# A nanobody against a Vibrio glycosyltransferase

The target, a family 32 glycosyltransferase from Vibrio metschnikovii, posed a problem of mixed chemistry. Its site combined a short strand, helices and polar loops, so a binder had to cover nonpolar side chains without burying polar groups unpaired.

Target sequence: MNKTIHAIWLGKKMTPLSFACVDDWHKQGYTVRVWTEQDEQIIHWIECCEFAQACFRRGLYAFVTDYLRLKVLQAYGGLYLDTDVTIQKDPFYLFNNCKFSVGYEDNNHLGTAIIYSDSNSIILQALIDFYEIEILSSSLYMGPGIMTEIVINRHWQEKEKVCLYSPDYFYAYQGEALSFHKPENSHLIHWFQHSWKNPRKEVYLKSKHLSLMGRFYVWQKSLFRFKRNK

Starting nanobody: EVQLVESGGGLVQPGGSLRLSCTTSTSSFKIIYMGWYRQAPGKQRELVASINSDGSPYYADSMKGRFTISRDNARNTVFLEMNNLTTEDTAVYYCNAQIAARSGPIDIYWGQGTQVTVSS

Modelled complex:
């Protein structure tokens, strides 16, 4: 089992919170690798995926990293974590007998903030193929939606040894303001940020699979919503 | 031991309706997800519909509007109402459940399957 923790940071300087989380992984004794656009492989992988390129040009870095985390895991194996995840208990024994592992982030979707994979996982390859081949003709664009579609709805969890975990393992925090009672099973906590929202940039994500007339229609609706929200 | 018991399959004419049910034998574990899959002869097993613990349904695109999934959490039972059936709906229908114990990964369980045959 590869016990390396991978994270990806694109764009501006790493935030204090993200730096503190990654620093804490080091201090707990984990092997940590943080990937940036200074790494030639990262730039190469972006250039090999039209969706990732389009998102990168638009500053939609969360969606670029949704793809890149899969490529990193295919190249090196191990555990991918978003930089807003904290380690409560050592998670690696959870993955001992599986080639691929994720957890449910809610009642409906598998999360992508926390992914364990062997480099030779066929689910990992199916996910990469979706981003490289299908995504521009699909209405799906959110990482958790794509993960759920491949693993659950297309039943890929039956094709190799997969470990799925209930929300209390990785995603117990749901935005509670004043009190949060960590469940006993919480090995990781994803503290959650939605920082990518931009109505104009959302047009691309929502219209990439449509005809030119459909893209124009979505663009017009986003203009009216943007004017209303000032 | 967790067991899934399916019922409600059978022979029906085109345009007809059937209601499948599936009950799990456990009350001590959390059921995260229940669903219906089908496998026609010579084809791969495919998702038909699923439902999570809060009752939110999901349907494969080809099933929308004809099939309805529902769940009775008190009885750990899932139902699939199938309407306007065609010969292309002929398959073995399998119940599936994803069940969490107190600790460890979610376990995946399958029923034995129930035959649905649509023919005149």
């Amino acid at each position: 089992m590869n016990k390396t923790i991978h994270a990806i940071w694109l764009g501006k300087k790493m935030t204090p919170l993200s730096f503190a989380c990654v620093d804490d992984w080091h201090k707990q004794g984990y092997t940590v690798r943080v990937w940036t656009e200074q790494d030639e492989q990262i730039i190469h992988w972006i250039e090999c995926c039209e969706f990732a390129q389009a998102c990168f040009r638009r500053g939609l870095y969360a969606f670029v990293t949704d793809y890149l985390r899969l490529k990193v895991l295919q190249a090196y194996g191990g555990l991918y974590l978003d930089t807003d995840v904290t380690i409560q208990k050592d998670p690696f024994y959870l993955f001992n007998n599986c080639k691929f592992s994720v957890g449910y982030e809610d009642n409906n979707h598998l999360g992508t903030a926390i992914i364990y994979s062997d480099s030779n996982s066929i689910i990992l390859q199916a996910l990469i193929d979706f981003y490289e081949i299908e995504i521009l003709s699909s209405s799906l664009y959110m990482g958790p939606g794509i993960m759920t579609e491949i693993v659950i709805n297309r039943h890929w969890q039956e094709k190799e040894k997969v470990c799925l975990y209930s929300p209390d393992y990785f995603y117990a925090y749901q935005g509670e303001a004043l009190s949060f009672h960590k469940p006993e099973n919480s090995h990781l906590i994803h503290w959650f940020q939605h920082s990518w929202k931009n109505p104009r940039k959302e047009v691309y994500l929502k219209s990439k699979h449509l005809s030119l007339m459909g893209r124009f229609y979505v663009w017009q609706k986003s203009l009216f919503r943007f004017k209303r929200n000032k | 031991e967790v067991q899934l018991v399916e019922s409600g399959g059978g022979l029906v004419q085109p345009g007809g309706s059937l209601r499948l049910s599936c009950t799990t034998s456990t009350s001590s574990f959390k059921i995260i997800y229940m669903g219906w899959y089908r496998q026609a002869p010579g084809k791969q097993r495919e998702l038909v519909a699923s439902i999570n613990s809060d009752g939110s349904p999901y349907y494969a695109d080809s099933m929308k509007g004809r099939f309805t999934i529902s769940r009775d959490n008190a009885r750990n039972t899932v139902f699939l109402e199938m309407n306007n059936l065609t010969t292309e709906d002929t398959a073995v229908y399998y119940c599936n459940a994803q069940i969490a114990a107190r600790s460890g990964p979610i376990d995946i369980y399958w029923g034995q399957g129930t035959q649905v045959t649509v023919s005149s």

Structures and binding changes were all computed, reflecting a model's assessment of each interface rather than measurement. Numbering is sequential along each chain, not an antibody scheme. Edits always refer to the binder, and each mutant was built on and compared with the running best, initially the starting nanobody.

## 1. S53Y, P105T

In CDR2, S53 grazed target N107; in CDR3, P105 rested on the target strand at C163 and Y165. Predicted binding was reduced. The model could not place the mutant reliably, leaving the cause open.

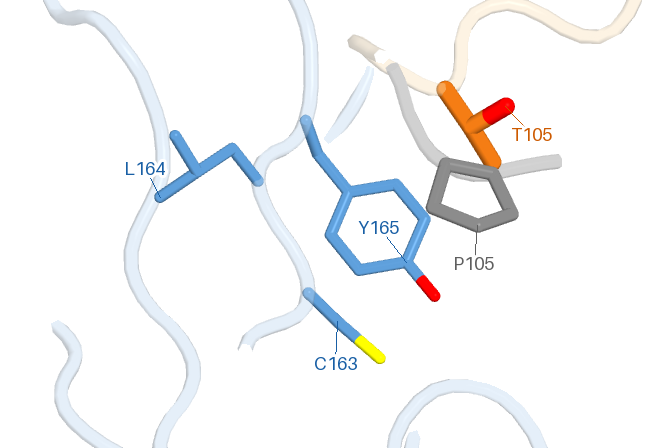
P105T beside target C163, L164 and Y165, with the old side chain gray, the new one orange and target residues blue. The close-ups each come from a single predicted structure, whose polar contacts are dashed; the text follows the consensus of the predictions, so the two can differ.

## 2. I32L, Y58E, P105L

I32 in CDR1 touched target Y104, Y58 in CDR2 hydrogen-bonded to target E149 and lay against N153, and P105 covered the strand. The mutant ranked far lower. With no dependable binding geometry, no edit could be singled out.

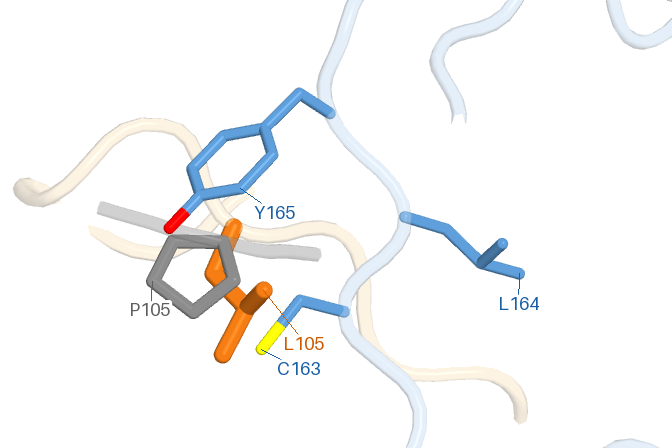
P105L beside target C163, L164 and Y165.

## 3. S53L, Q98L, G104M

Alongside the peripheral S53, two CDR3 residues changed: Q98 hydrogen-bonded to target Y104, and the G104 backbone to target Y169. The edits were expected to reduce affinity sharply. Placement was uncertain, but leucine cannot replace glutamine's side-chain hydrogen bond.

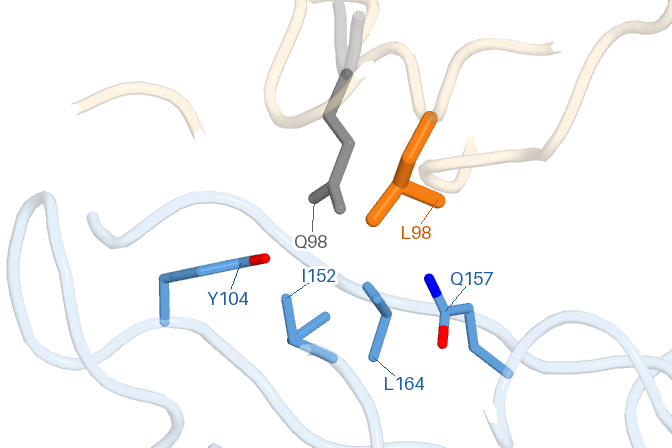
Q98L among target Y104, I152, Q157 and L164.

## 4. N52Y, Q98F, P105M, I106L

Binder N52 hydrogen-bonded to target N108 and touched N107. I106 lay against target Y104 and L164 through S166, pairing backbones with L164; Q98 and P105 held the contacts already described. Predicted binding fell steeply. No clear arrangement emerged, though losing two hydrogen-bonding amides may have contributed.

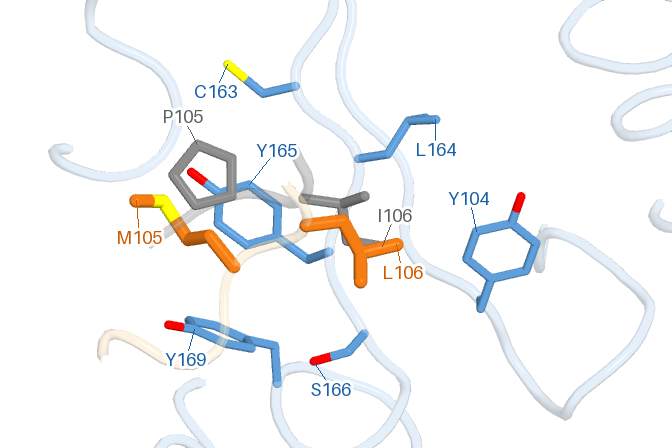
I106L and P105M, overlaid on the earlier pose, near target Y104, L164 and Y165.

## 5. Y58N, P105L

These edits replaced the tyrosine bonded to target E149 and the proline on the strand. Together they were predicted to impair binding severely. The docking was unresolved, and either edit, or their combination, could have been responsible.

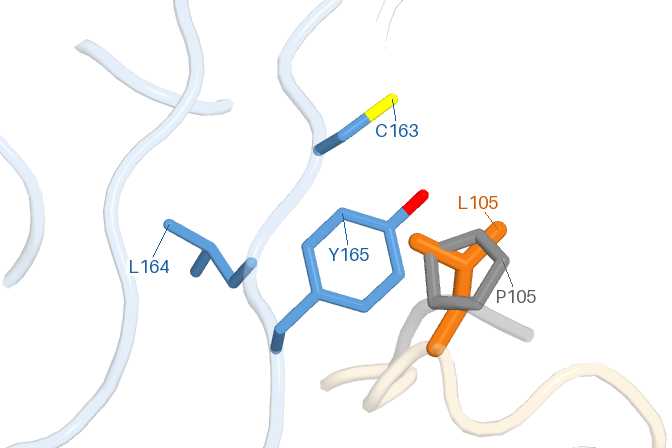
P105L next to target C163, L164 and Y165.

## 6. S53H, Q98V, S103Y, G104A

S53 only brushed target N107, as S103 did target Y169 and N185, while Q98 and G104 bonded to target Y104 and Y169. This mutant ranked much lower. It lacked a trustworthy pose; valine's inability to bond like Q98 was one possible cause.

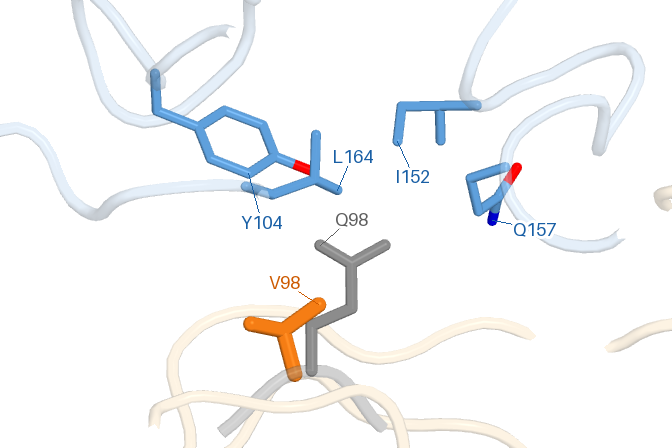
Q98V, overlaid on the earlier pose, among target Y104, I152, Q157 and L164.

## 7. N52Q, P105I, I106V

N52 had engaged the target's asparagine loop, and P105 and I106 its strand. Predicted binding was reduced, and the complex was poorly defined. Glutamine keeps the amide but extends it, perhaps beyond a good fit with target N108.

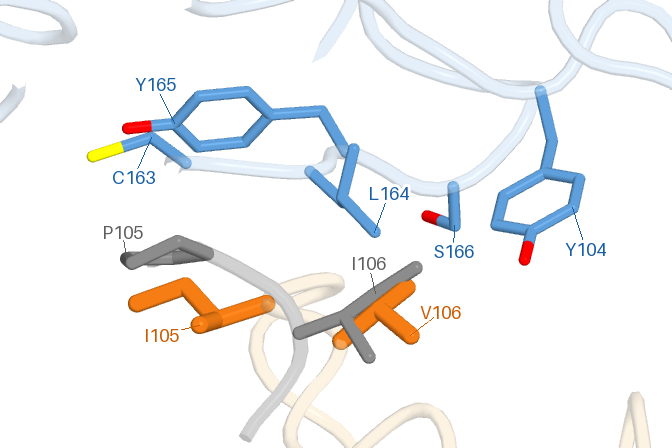
I106V and P105I near target Y104 and C163 through S166.

## 8. S103N, P105M

S103 skimmed target Y169 and N185, and P105 sat on C163 and Y165. The pair ranked lower. No reliable contacts were available to explain why.

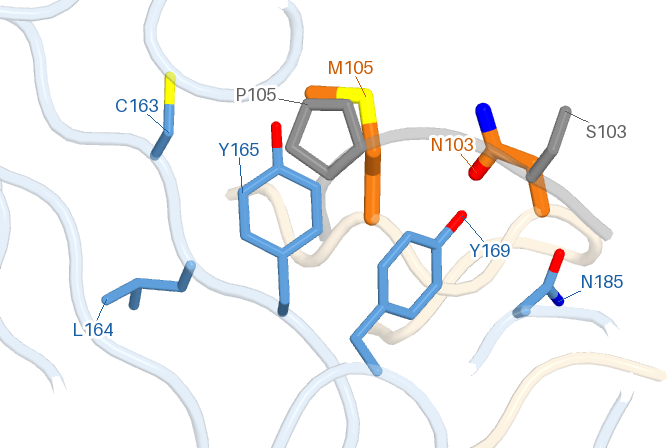
P105M and S103N near target C163, Y165, Y169 and N185.

## 9. N52T, D54M, G104W

N52 bonded to target N108, its CDR2 neighbor D54 had no lasting contact, and G104 bonded to target Y169. A large reduction in affinity was expected. The mutant found no settled position; tryptophan may have denied CDR3 a backbone shape that glycine allows.

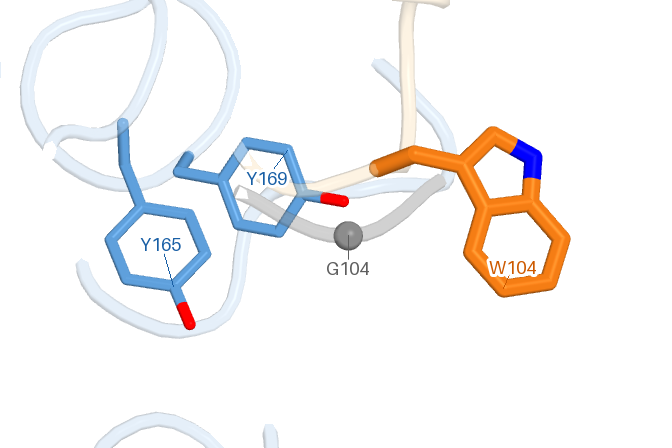
G104W, overlaid on the earlier pose, beside target Y165 and Y169.

## 10. S28I, Q98D, I106V

S28 in CDR1 made no consistent contact, whereas Q98 and I106 both met target Y104. Predicted binding was greatly reduced, with no credible docking. Aspartate is shorter than glutamine and costly to bury, which may have mattered.

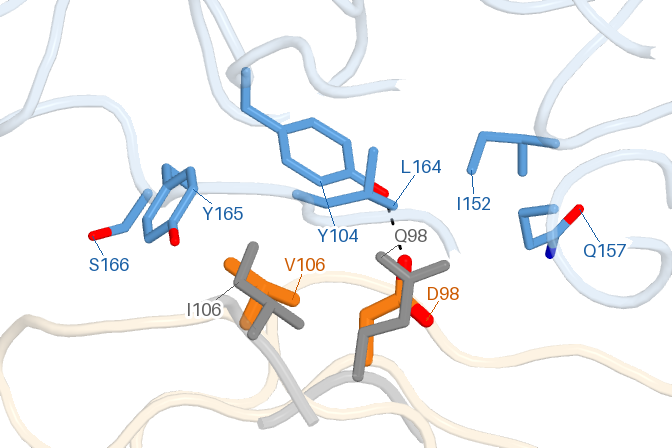
I106V and Q98D near target Y104, I152, Q157 and L164.

## 11. Y58Q, G104M, I106T

Y58 had bonded to target E149, G104 to Y169, and I106 had lain along the strand. The mutant ranked far below the running best. Its orientation was undetermined, although threonine's hydroxyl could be a poor match for target L164.

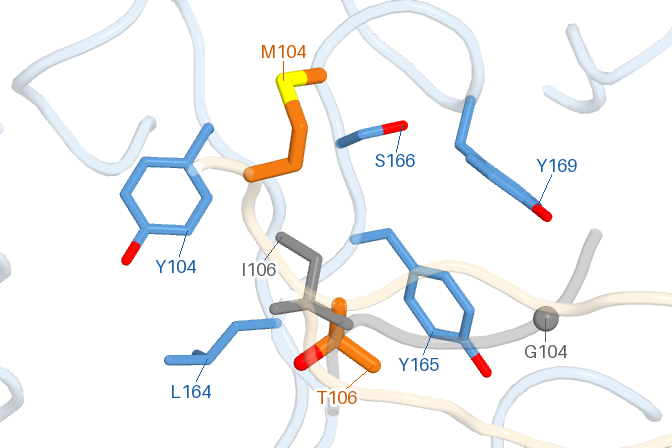
I106T and G104M near target Y104, L164, Y165 and Y169.

## 12. I32L, A101G, P105L, I106V

I32 touched target Y104, A101 in CDR3 had no persistent partner, and P105 and I106 lined the strand. Predicted binding was greatly improved, and this mutant became the running best.

L32 lay against target S166 and P167. L105 covered C163 and Y165, while V106 kept the backbone bond to L164 and touched Y104, L164 and S166. Binder Y33 gained contact with target Y104, Q98 bonded to target N108, and the backbone bond to Y169 passed from G104 to S103.

G101 still had no steady contact, but its flexibility may have let CDR3 settle. The other three edits had each appeared in lower-ranked mutants, so the gain seemed to depend on context, and no single edit could claim it.

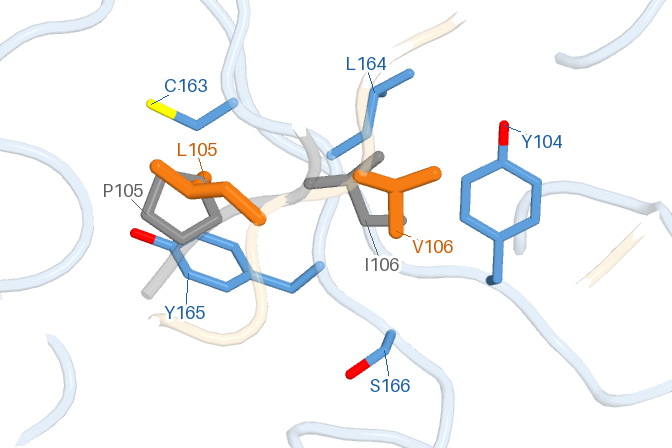
I106V and P105L against target Y104 and C163 through S166.

## 13. Y33H, I108L

Y33 in CDR1 touched target Y104, N107 and N108 and bonded to the N107 backbone. Binder I108 in CDR3 met target I152, Q157 and L164. The edits were predicted to impair binding.

The nanobody shifted, with H33 bonding to target Y104 and the N108 backbone. L108 touched Q157 and E158 but left I152 and L164, a loss of nonpolar contact that may have outweighed the new bonds.

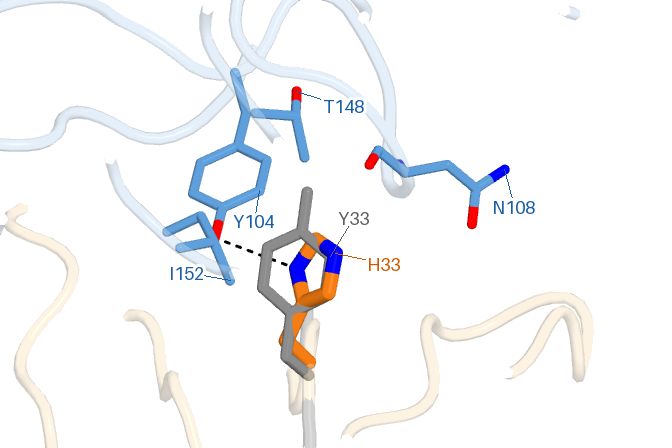
Y33H near target Y104, N108, T148 and I152, with the old binder overlaid on the new pose.

## 14. S103N, D107S

S103 bonded through its backbone to target Y169, and binder D107 in CDR3 had no stable partner. This mutant ranked higher and was carried forward.

N103 kept the same bond and S107 gained no regular contact, so the contacts did not explain the gain. Removing a charge or altering the loop's preferred shape might have helped.

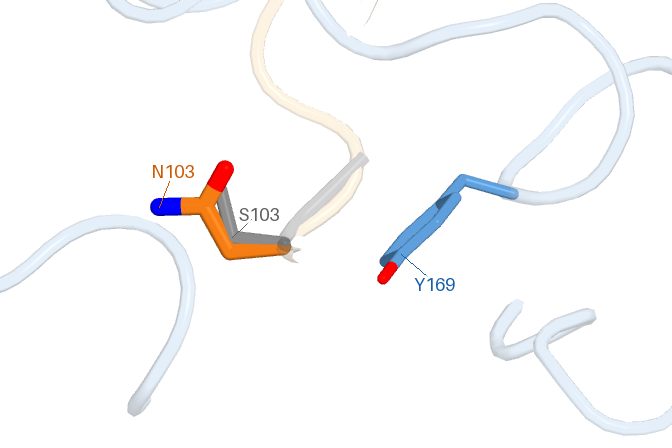
S103N beside target Y169.

## 15. Y33F, Y58G, I108Y

Y33 now touched target Y104 and N108 and bonded to the backbone of E105 and D106. Y58 had moved against target N107 and H109, and binder I108 still met I152, Q157 and L164. Predicted binding was strongly reduced. No firm pose remained; tyrosine may have been too bulky at binder position 108.

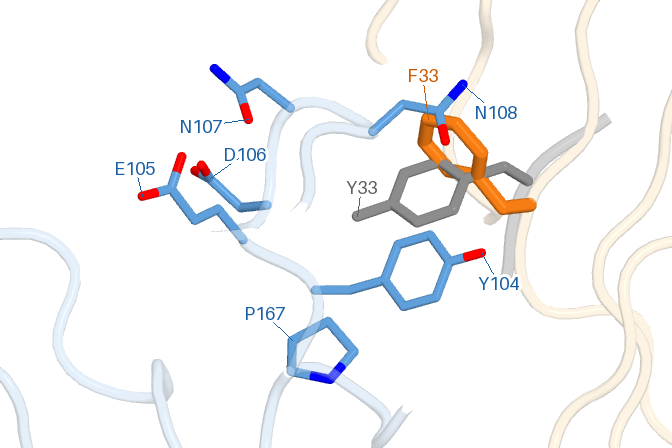
Y33F, overlaid on the earlier pose, near target Y104 through N108 and P167.

## 16. Y33V, Y58M, G104N

Y33 and Y58 lay along the target's polar loop, and G104 paired backbones with target S166. The combination was expected to reduce affinity.

V33 only grazed target N108, and M58 touched N108 and H109. N104 kept the S166 bond, added one to D168 and touched Y169, but binder Q98 lost its bond to N108 and W110 left target I152. The additions apparently did not offset the losses.

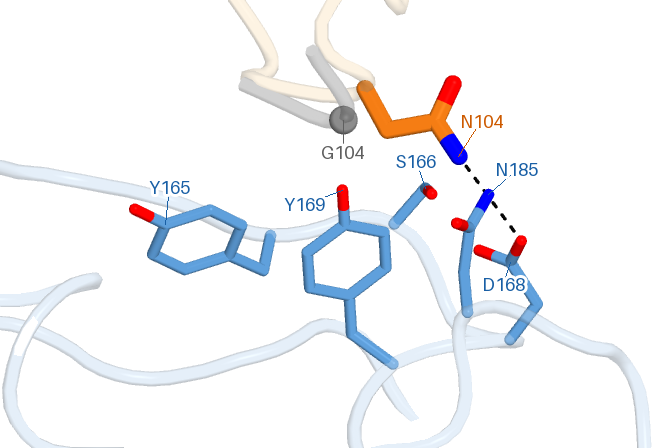
G104N among target Y165, S166, D168, Y169 and N185.

## 17. Y33A, Y58E, A100V

Y33 leaned on target Y104 and N108, Y58 on N107 and H109, and A100 in CDR3 lightly touched S166. Predicted binding was improved, making this the running best.

The nanobody shifted. A33 merely brushed target N107, E58 hydrogen-bonded to H109, and V100 packed against S166. L32 left S166 and reached target Y104, while Q98 lost its bond to N108. Alanine may have made room for the move, and glutamate suits a histidine partner, though Y58E had also appeared in the much lower-ranked mutant 2.

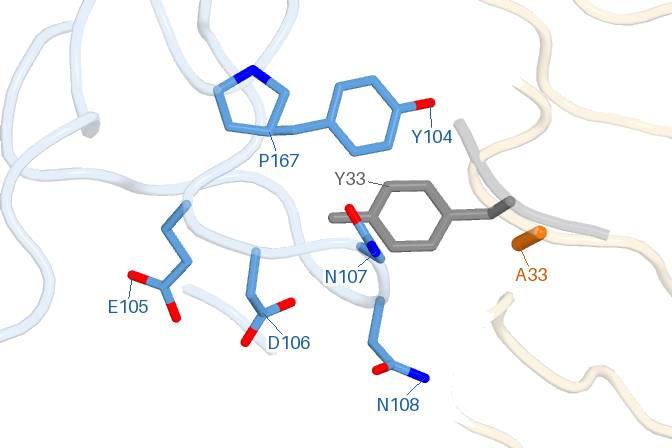
Y33A near target Y104 through N108 and P167.

## The resulting design

Mutant 17 was the best overall, ranking far above the start with a confidently predicted interface. It carried I32L, Y33A, Y58E, A100V, A101G, S103N, P105L, I106V and D107S.

Final sequence: EVQLVESGGGLVQPGGSLRLSCTTSTSSFKILAMGWYRQAPGKQRELVASINSDGSPEYADSMKGRFTISRDNARNTVFLEMNNLTTEDTAVYYCNAQIVGRNGLVSIYWGQGTQVTVSS

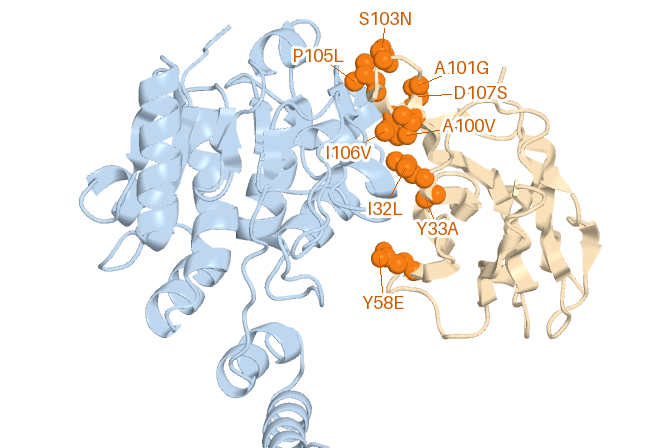
The final complex, with the target pale blue, the binder pale orange and side chains that differ from the start as orange spheres.

## What the predictions favor

The predictions favor a CDR3 that pairs its backbone with target L164 and S166, using V106 and G104, and bonds to Y169 from position 103. Moderate aliphatic side chains suit the surrounding surface: L105 on target C163 and Y165, V106 on L164, V100 on S166, I108 on I152, and L32 on Y104 and P167.

Polar partners are favored elsewhere: Q98 for target Y104, N52 and S53 for N108 and N107, E58 for H109, and framework D61 for S139. Framework Y37, R45, L47 and W110 complete the interface around target N153, H155 and E158.

The predictions argue against replacing binder N52, Q98, G104 or I108, since every mutant that did so ranked lower. Those edits were never tested alone, however, and several others failed in one combination before succeeding in another, so these preferences are best treated as a set.